Tuning a nanobody against a Mycoplasma thioredoxin family protein

The target, a thioredoxin family protein from Mycoplasma sp. Ms02: MIKEANEINVDVELSTGRKVLVFYANWCGNCNMYKPVLEEYSAKSGVDVIRANIDTEKELVKQFEVQSIPATFIFENGRRVKNFLGYKPLSELETLNPVEACDICNLAIECYCKQC

The starting nanobody: QVQLQESGGGLVQAGGSLRLSCAASGSVSSIYRMGWYRQAPGKEREFVAGIISEAYIDYADSVKGRFTISRDNAKNTVYLQMNSLKPEDTAVYYCAVERYREGGPVNIFKPNYNYWGQGTQVTVSS

The two are predicted to dock like this:
Amino acid sequence: MIKEANEINVDVELSTGRKVLVFYANWCGNCNMYKPVLEEYSAKSGVDVIRANIDTEKELVKQFEVQSIPATFIFENGRRVKNFLGYKPLSELETLNPVEACDICNLAIECYCKQC
Amino acid sequence: QVQLQESGGGLVQAGGSLRLSCAASGSVSSIYRMGWYRQAPGKEREFVAGIISEAYIDYADSVKGRFTISRDNAKNTVYLQMNSLKPEDTAVYYCAVERYREGGPVNIFKPNYNYWGQGTQVTVSS
Repeated sequence: MIKEANEINVDVELSTGRKVLVFYANWCGNCNMYKPVLEEYSAKSGVDVIRANIDTEKELVKQFEVQSIPATFIFENGRRVKNFLGYKPLSELETLNPVEACDICNLAIECYCKQC
Repeated sequence: QVQLQESGGGLVQAGGSLRLSCAASGSVSSIYRMGWYRQAPGKEREFVAGIISEAYIDYADSVKGRFTISRDNAKNTVYLQMNSLKPEDTAVYYCAVERYREGGPVNIFKPNYNYWGQGTQVTVSS
């Protein structure tokens, strides 16, 4: 399921687990092609996708320094870990699925998982 | 391919108004930015106004408050309402659009117009 971000809910929505934030606009054709791919990705992976409409969410555009859309930001427990521009097909999005961090957390020097 | 046709230019007295129109045809579905430039004799072409959406409109300082850009997406047409015209506004006005590449990002703030009209003359007499 894809949720809509605003300046009120964005911090809470991004605060736990792996989240995907995508900046878009309704006039953006590549963003419109991206939406059903993001829905399928979310359904298959269980990762929440949150979208921010740049026509209404000017403060978020400024906060994330968005210059181009679609723009995708990957979060892990409230921390941005990756971002990229443009459309990604489902096969590429699936390569971004979170590693089960708890499965390997004890062996990593820079582990981000609190619990395994 | 995109074809652009400007209209609405002409001769007008200082203080008067004109409305320019620019209709886009051809491969219009990927147009996201439309705008207006102008070129006076012996000068370089300069930015006048640009629009992506109602939330993203930009004007040159020299025309702010006098000119209004708008677009009608159903007609793939951009308009420039020019009020309080001055002799310094005399120029050929060019319509321009920017198309995005399939799959790629679209730039919000840095224009890179890739299709241009043939221009329409605006002459403001003193």

The site is mostly loops. The binder's CDR1 and CDR2 meet target Trp27, and CDR2 also reaches Ile54, Asp55 and Lys58. CDR3 runs past target Asn30, Gln67 to Ile69, and Leu85 to Tyr87. Numbering is sequential along each chain, not by an antibody scheme.

All structures and effects on binding here are computational predictions, not measurements. Each candidate carries mutations in the binder and is compared with the parent sequence, the best design so far.

Candidate 1 carries Y56M and P105F. Tyr56 hydrogen-bonds to the backbone of target Ile54 and rests against Ile54 and Lys58, while Pro105 lies on target Leu85 and Gly86. Is this an improvement?

Result: No, a large predicted regression. No reliable bound arrangement emerges. Methionine cannot donate tyrosine's hydrogen bond, and phenylalanine may crowd the loop, so either could be responsible.

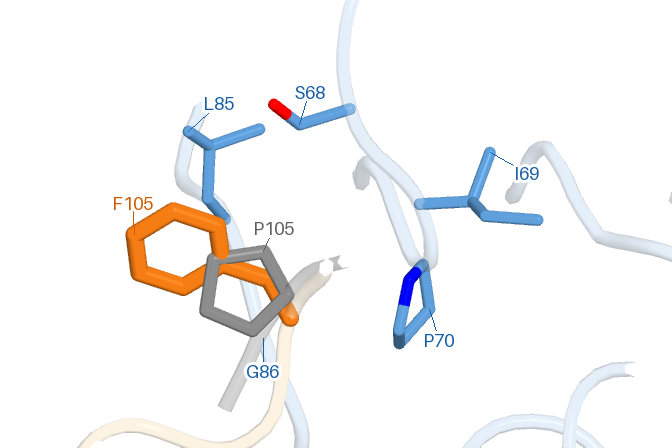
P105F beside target Ser68, Ile69, Pro70, Leu85 and Gly86, with the old side chain gray, the new one orange and target residues blue. Throughout, dashed lines are the polar contacts of just the one model drawn; the description keeps to bonds found in a majority of the models.

Candidate 2 carries R101H and G103N. Both original residues hydrogen-bond to target Asn30 through their backbones, and Gly103 also bonds to the backbone of target Tyr87. Does it bind better or worse than the parent sequence?

Result: Neither; predicted binding is about the same. His101 keeps its bond, which needs no particular side chain. Asn103 only grazes Asn30, and binder Tyr100 and Val106 lose contacts with target Gly29 and Ile69, respectively. These contacts appear dispensable here.

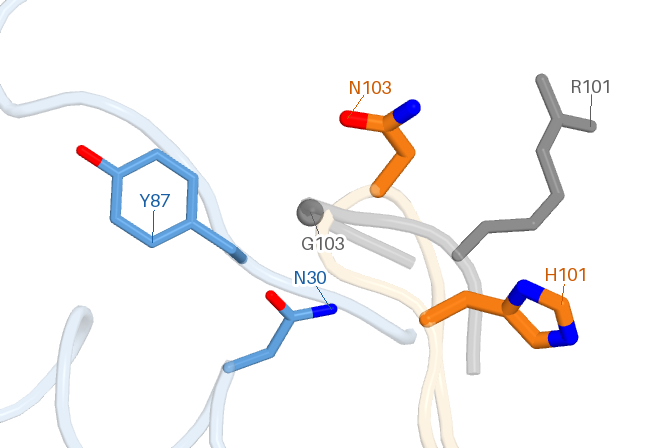
G103N and R101H near target Asn30 and Tyr87.

Candidate 3 carries E102D and P105S. Glu102 brushes target Asn30 and Met33, and Pro105 lies on target Leu85 and Gly86. Would the complex be more or less stable?

Result: About equally stable, as modelled. Asp102 makes no lasting contact, Ser105 touches the target only lightly, and the bonds to target Gly29 and Tyr87 disappear. Proline's ring seems optional.

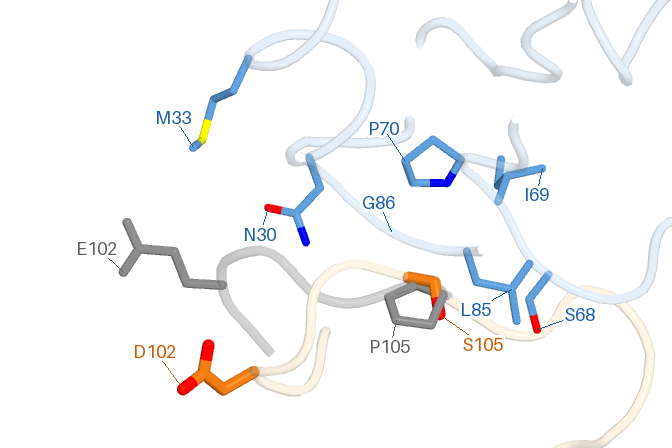
P105S and E102D with target Asn30, Met33, Leu85, Gly86 and nearby residues.

Candidate 4 carries I52L and R101K. Ile52 sits against target Trp27, and the Arg101 backbone bonds to target Asn30. How does the interaction change?

Result: It is predicted to be enhanced, and this becomes the parent sequence. Leu52 still meets Trp27, while Lys101 only skims Asn30. Binder Tyr32 takes over from Tyr100 in bonding to target Gly29, and the Gly103 bond to target Tyr87 is lost. Leucine may fit the tryptophan ring better, but the contacts do not clearly explain the gain.

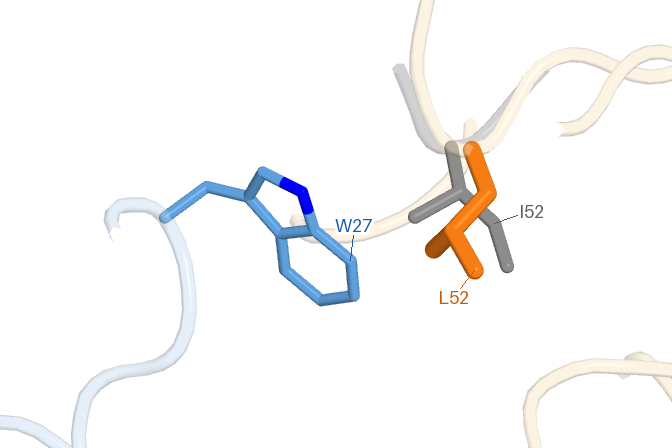
I52L beside target Trp27.

Candidate 5 carries Y56G and G104L. Tyr56 bonds to target Ile54 and leans on Ile54 and Lys58, while the Gly104 backbone bonds to target Asn30. Does binding improve?

Result: No, predicted binding falls sharply, with no dependable placement on the target. Glycine removes the whole side chain at 56, and leucine may strain the loop at 104. The two effects cannot be separated.

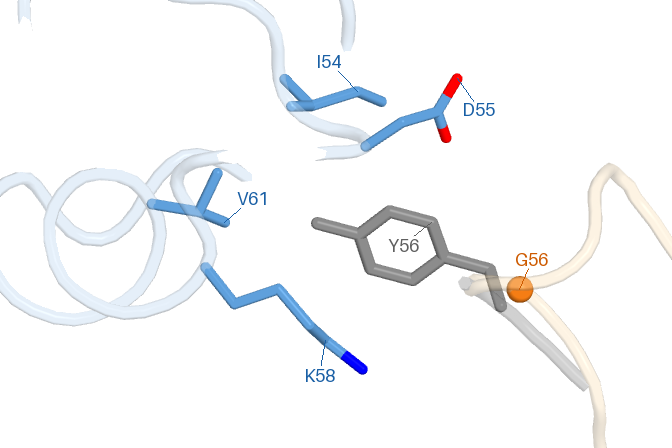
Y56G, laid onto the parent's pose, with target Ile54, Asp55, Lys58 and Val61.

Candidate 6 carries Y56W and E102D. Tyr56 again contacts target Ile54 and Lys58, while Glu102 has no consistent partner. Is it a better or worse binder than the parent sequence?

Result: Better; predicted binding improves, and both mutations are carried forward. Trp56 keeps tyrosine's contacts, reaches target Val61 and adds a hydrogen bond to target Asp55, although binder Tyr32 loses its bond to target Gly29. Asp102 stays unengaged, so the likelier contributor is tryptophan, whose larger ring covers more surface while still donating a hydrogen bond.

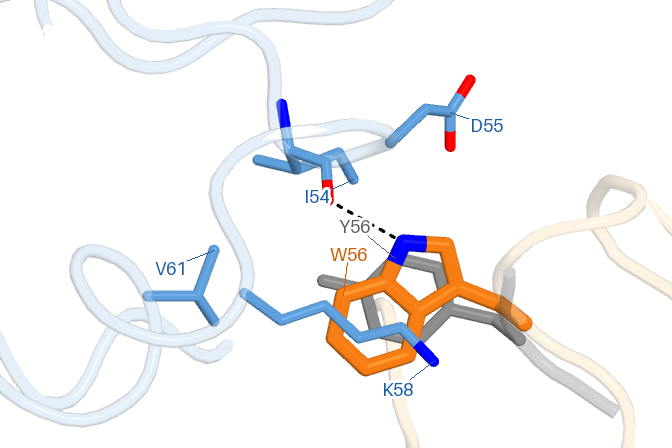
Y56W among target Ile54, Asp55, Lys58 and Val61.

Candidate 7 carries W56Y and K101P. Trp56 engages target Ile54, Asp55, Lys58 and Val61, and Lys101 now has no regular contact. Does the complex gain or lose stability?

Result: It is predicted to be less stable. Tyr56 gives up Val61 and the Asp55 bond, and Pro101 adds no contact. The smaller ring is a plausible cause, though proline could also restrict CDR3.

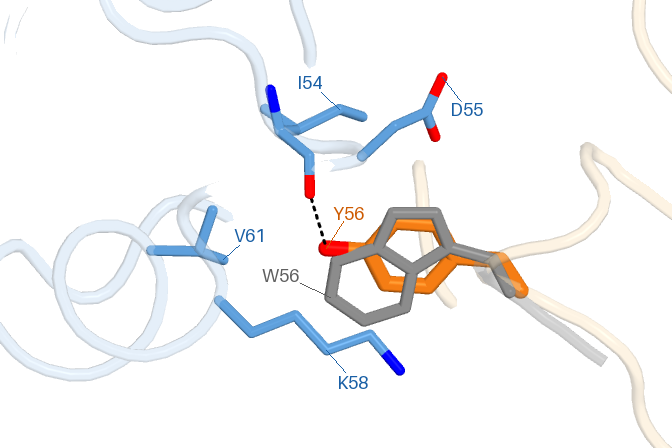
W56Y with target Ile54, Asp55, Lys58 and Val61.

Candidate 8 carries W56Y and Y100V. Trp56 has those same partners, while Tyr100 lies against target Gly29 and Asn30 and hydrogen-bonds to Asn30. What happens to the interaction?

Result: It is diminished in the prediction. Tyr56 again loses Val61 and Asp55, and Val100 scarcely reaches Asn30. Two declines sharing W56Y suggest that tryptophan matters.

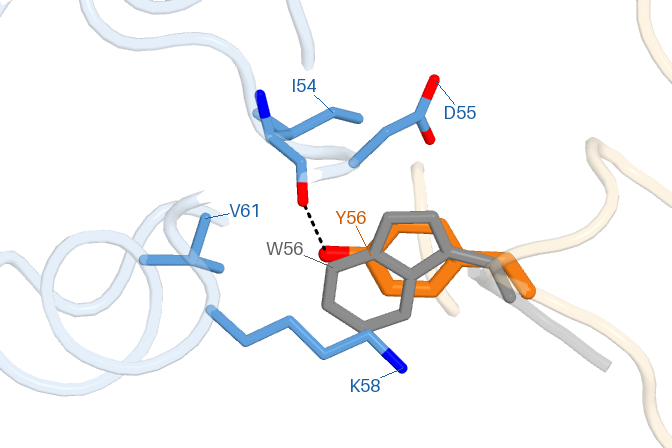
W56Y next to target Ile54, Asp55, Lys58 and Val61.

Candidate 9 carries Y32H and L52S. Tyr32 in CDR1 and Leu52 in CDR2 both press against target Trp27. Is this an improvement?

Result: No, a large computed regression. Ser52 still meets Trp27, but His32 shifts to target Gly29. Binder Arg33 and Glu54 pick up target Trp27 and Asn26, respectively, while Ser53, Ala55 and Trp56 lose hydrogen bonds to target Asp55, Lys58 and Ile54. Smaller, polar side chains around Trp27 probably let CDR2 slip.

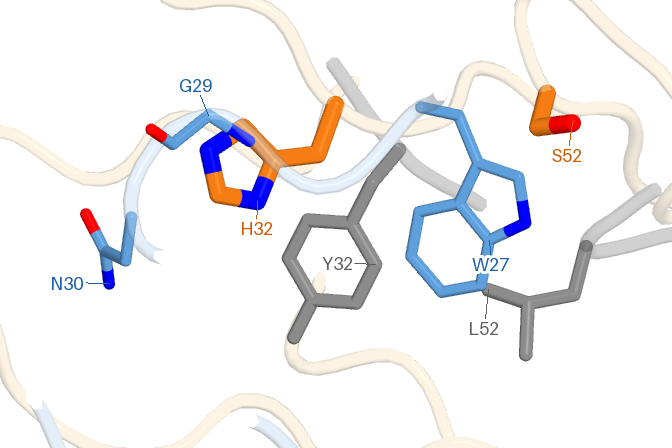
Y32H and L52S near target Trp27, Gly29 and Asn30.

Candidate 10 carries P105M and V106H. Pro105 touches target Leu85, while Val106 rests on target Trp27 and forms a backbone-to-backbone bond with target Ile69. Does it bind better or worse?

Result: Worse; predicted binding drops steeply. Met105 contacts Leu85 and Gly86, but His106 loses Trp27 and the backbone bond, only brushing target Gln67 to Ile69. Since position 105 tolerated serine, the bulkier, polar histidine is the stronger suspect.

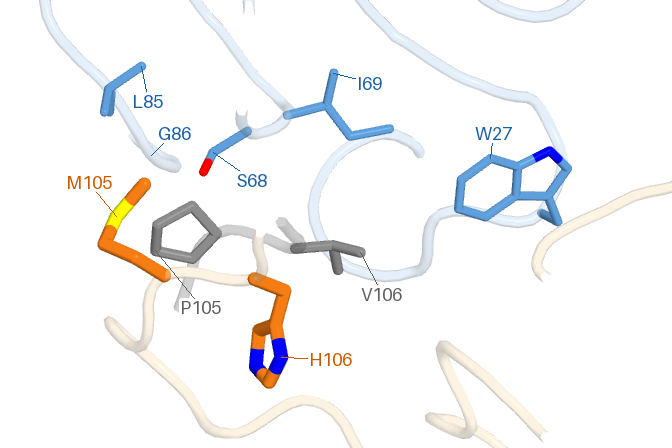
P105M and V106H with target Trp27, Ser68, Ile69, Leu85 and Gly86.

Candidate 11 carries L52Y and N107L. Leu52 sits against target Trp27, and Asn107 lightly touches target Gln67 and Ser68. Would the complex be more or less stable?

Result: Far less stable, as modelled, and no trustworthy docking emerges. Tyrosine may be too large beside Trp27, or leucine may disturb the CDR3 stretch that pairs with the target backbone.

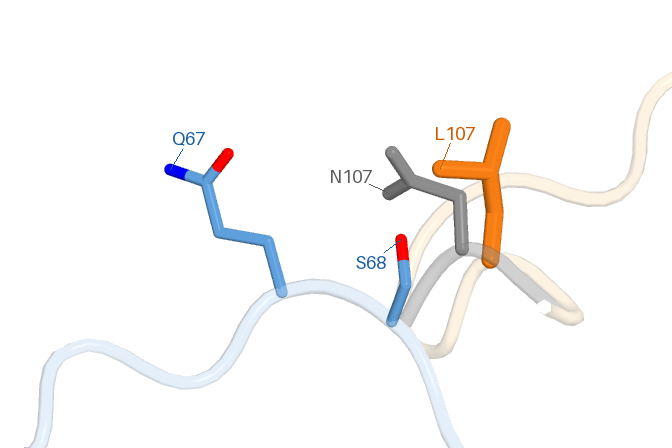
N107L beside target Gln67 and Ser68.

Candidate 12 carries Y32F and N107G. Tyr32 contacts target Trp27, and Asn107 grazes target Gln67 and Ser68. How is the interaction altered?

Result: It is predicted to weaken. Both new residues keep the old contacts, but binder Val106 trades target Trp27 for Ile69. Glycine may loosen the neighbouring backbone, though the missing hydroxyl at 32 cannot be excluded.

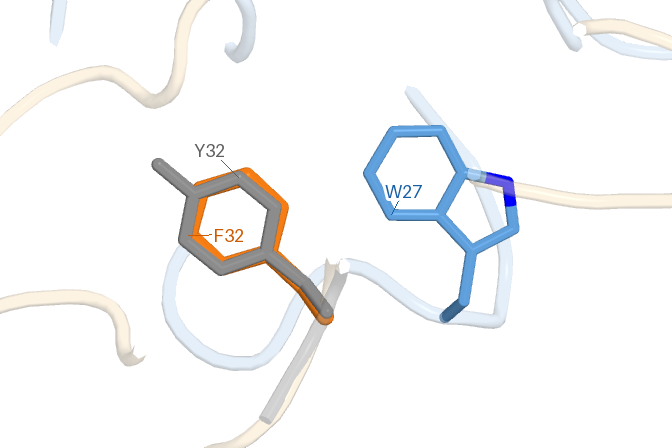
Y32F beside target Trp27.

Candidate 13 carries G103L and I108V. The Gly103 backbone bonds to target Asn30. Ile108 nestles against target Ile54, Val66 and Gln67 and bonds to the Gln67 backbone. Does binding improve?

Result: No, the prediction is a regression. Leu103 exchanges the Asn30 bond for contacts with target Met33 and Tyr87, including a backbone bond to Tyr87. Val108 keeps the Gln67 bond but swaps Val66 for target Ile69. The shorter side chain may fill this hydrophobic patch less well, but either mutation could be the cause.

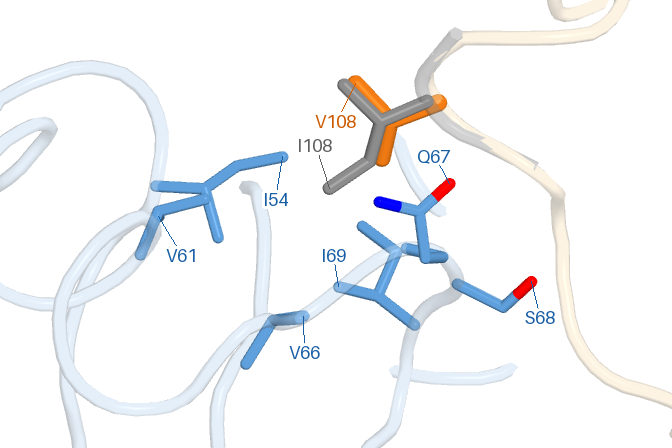
I108V among target Ile54, Val61 and Val66 to Ile69.

Candidate 14 carries L52I and G103Y. Leu52 meets target Trp27, and Gly103 bonds to target Asn30. Is it a better or worse binder than the parent sequence?

Result: Worse; predicted binding drops. Ile52 retains Trp27, and Tyr103 keeps the Asn30 bond while adding target Met33 and Tyr87. Binder Lys101, Val106 and Asn107 gain contacts too, but Ser53 leaves target Trp27 and Ile108 leaves target Val66. Extra contacts need not mean a better fit.

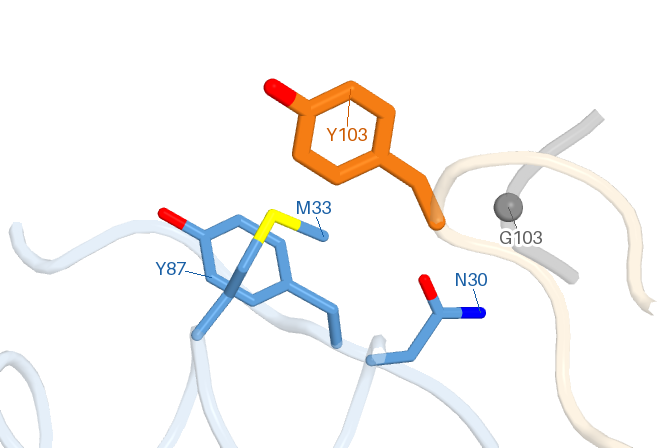
G103Y with target Asn30, Met33 and Tyr87.

Candidate 15 carries L52I and K110R. Leu52 lies against target Trp27, while Lys110 has no persistent partner. Does the complex gain or lose stability?

Result: It is computed to be less stable. Ile52 still touches Trp27, and Arg110 stays unengaged. The surrounding gains and losses match those in candidate 14, which points to the shared L52I. Isoleucine branches closer to the backbone than leucine and may seat the binder differently.

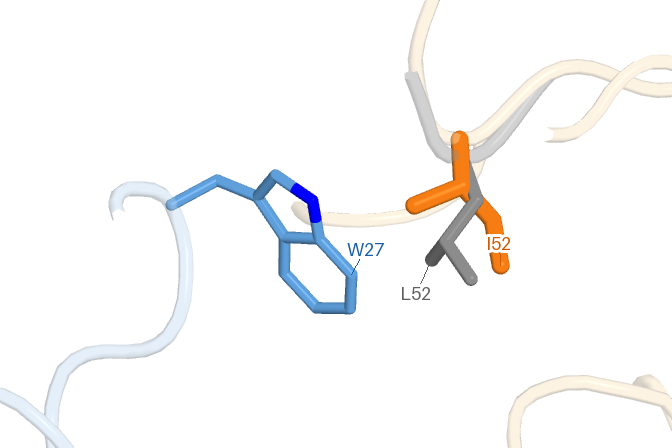
L52I beside target Trp27.

Candidate 16 carries S53H and I108Y. Ser53 touches target Trp27 and hydrogen-bonds to target Asp55, while Ile108 sits against target Ile54, Val66 and Gln67. What happens to the interaction?

Result: It is greatly diminished in the prediction, with no convincing bound structure. Both mutations put rings into closely fitted positions, so crowding at either is plausible.

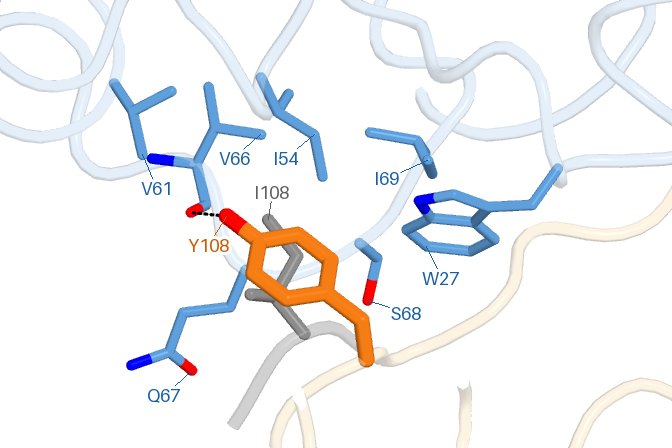
I108Y with target Trp27, Ile54, Val61 and Val66 to Ile69.

Candidate 17 carries Y32V and Y100V. Tyr32 contacts target Trp27, while Tyr100 lies against target Gly29 and Asn30 and bonds to Asn30. Is this an improvement?

Result: Yes, a predicted improvement, and both mutations are kept. Val32 maintains a hydrophobic contact with Trp27. Val100 only skims Asn30, but the binder's Lys101 backbone regains its bond there. Smaller side chains may let the loops settle closer, though neither mutation can be credited alone. This also makes W56Y the likelier cause of the decline in candidate 8.

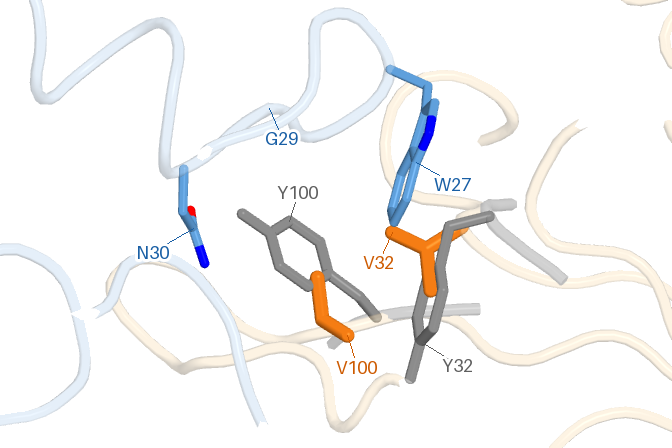
Y100V and Y32V near target Trp27, Gly29 and Asn30.

Candidate 17 is the best design overall. With Y32V, I52L, Y56W, Y100V, R101K and E102D, it has a confidently modelled interface and is predicted to bind far better than the starting nanobody.

Its sequence: QVQLQESGGGLVQAGGSLRLSCAASGSVSSIVRMGWYRQAPGKEREFVAGILSEAWIDYADSVKGRFTISRDNAKNTVYLQMNSLKPEDTAVYYCAVERVKDGGPVNIFKPNYNYWGQGTQVTVSS

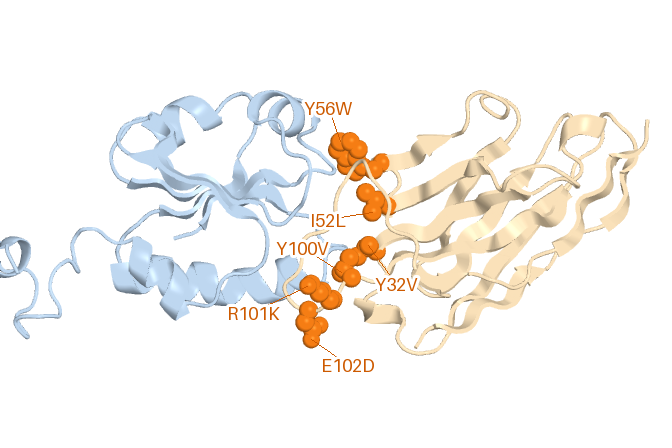
The whole final complex, with the target pale blue, the binder pale orange and side chains that differ from the start as orange spheres.

The predictions favor compact side chains around target Trp27: valine at binder positions 32 and 106, leucine rather than isoleucine at 52, and serine at 53, which also bonds to target Asp55. At 56 they favor tryptophan, a large ring with a hydrogen-bond donor that spans target Ile54, Asp55, Lys58 and Val61.

CDR3 holds on largely through its backbone. Positions 101, 103 and 104 bond to target Asn30, 103 also to Tyr87, 106 to Ile69 and 108 to Gln67. The favored design keeps glycine at 103 and 104, asparagine at 107 and isoleucine at 108 against target Ile54 and Val66. Positions 100 to 102 and 105 appear more forgiving.

The predictions argue against polar replacements at 32, 52 and 106, losing the ring at 56, large hydrophobic residues at 103 and 104, and rings at 52, 53 and 108. Because mutations came in pairs, each warning about a single position remains an inference.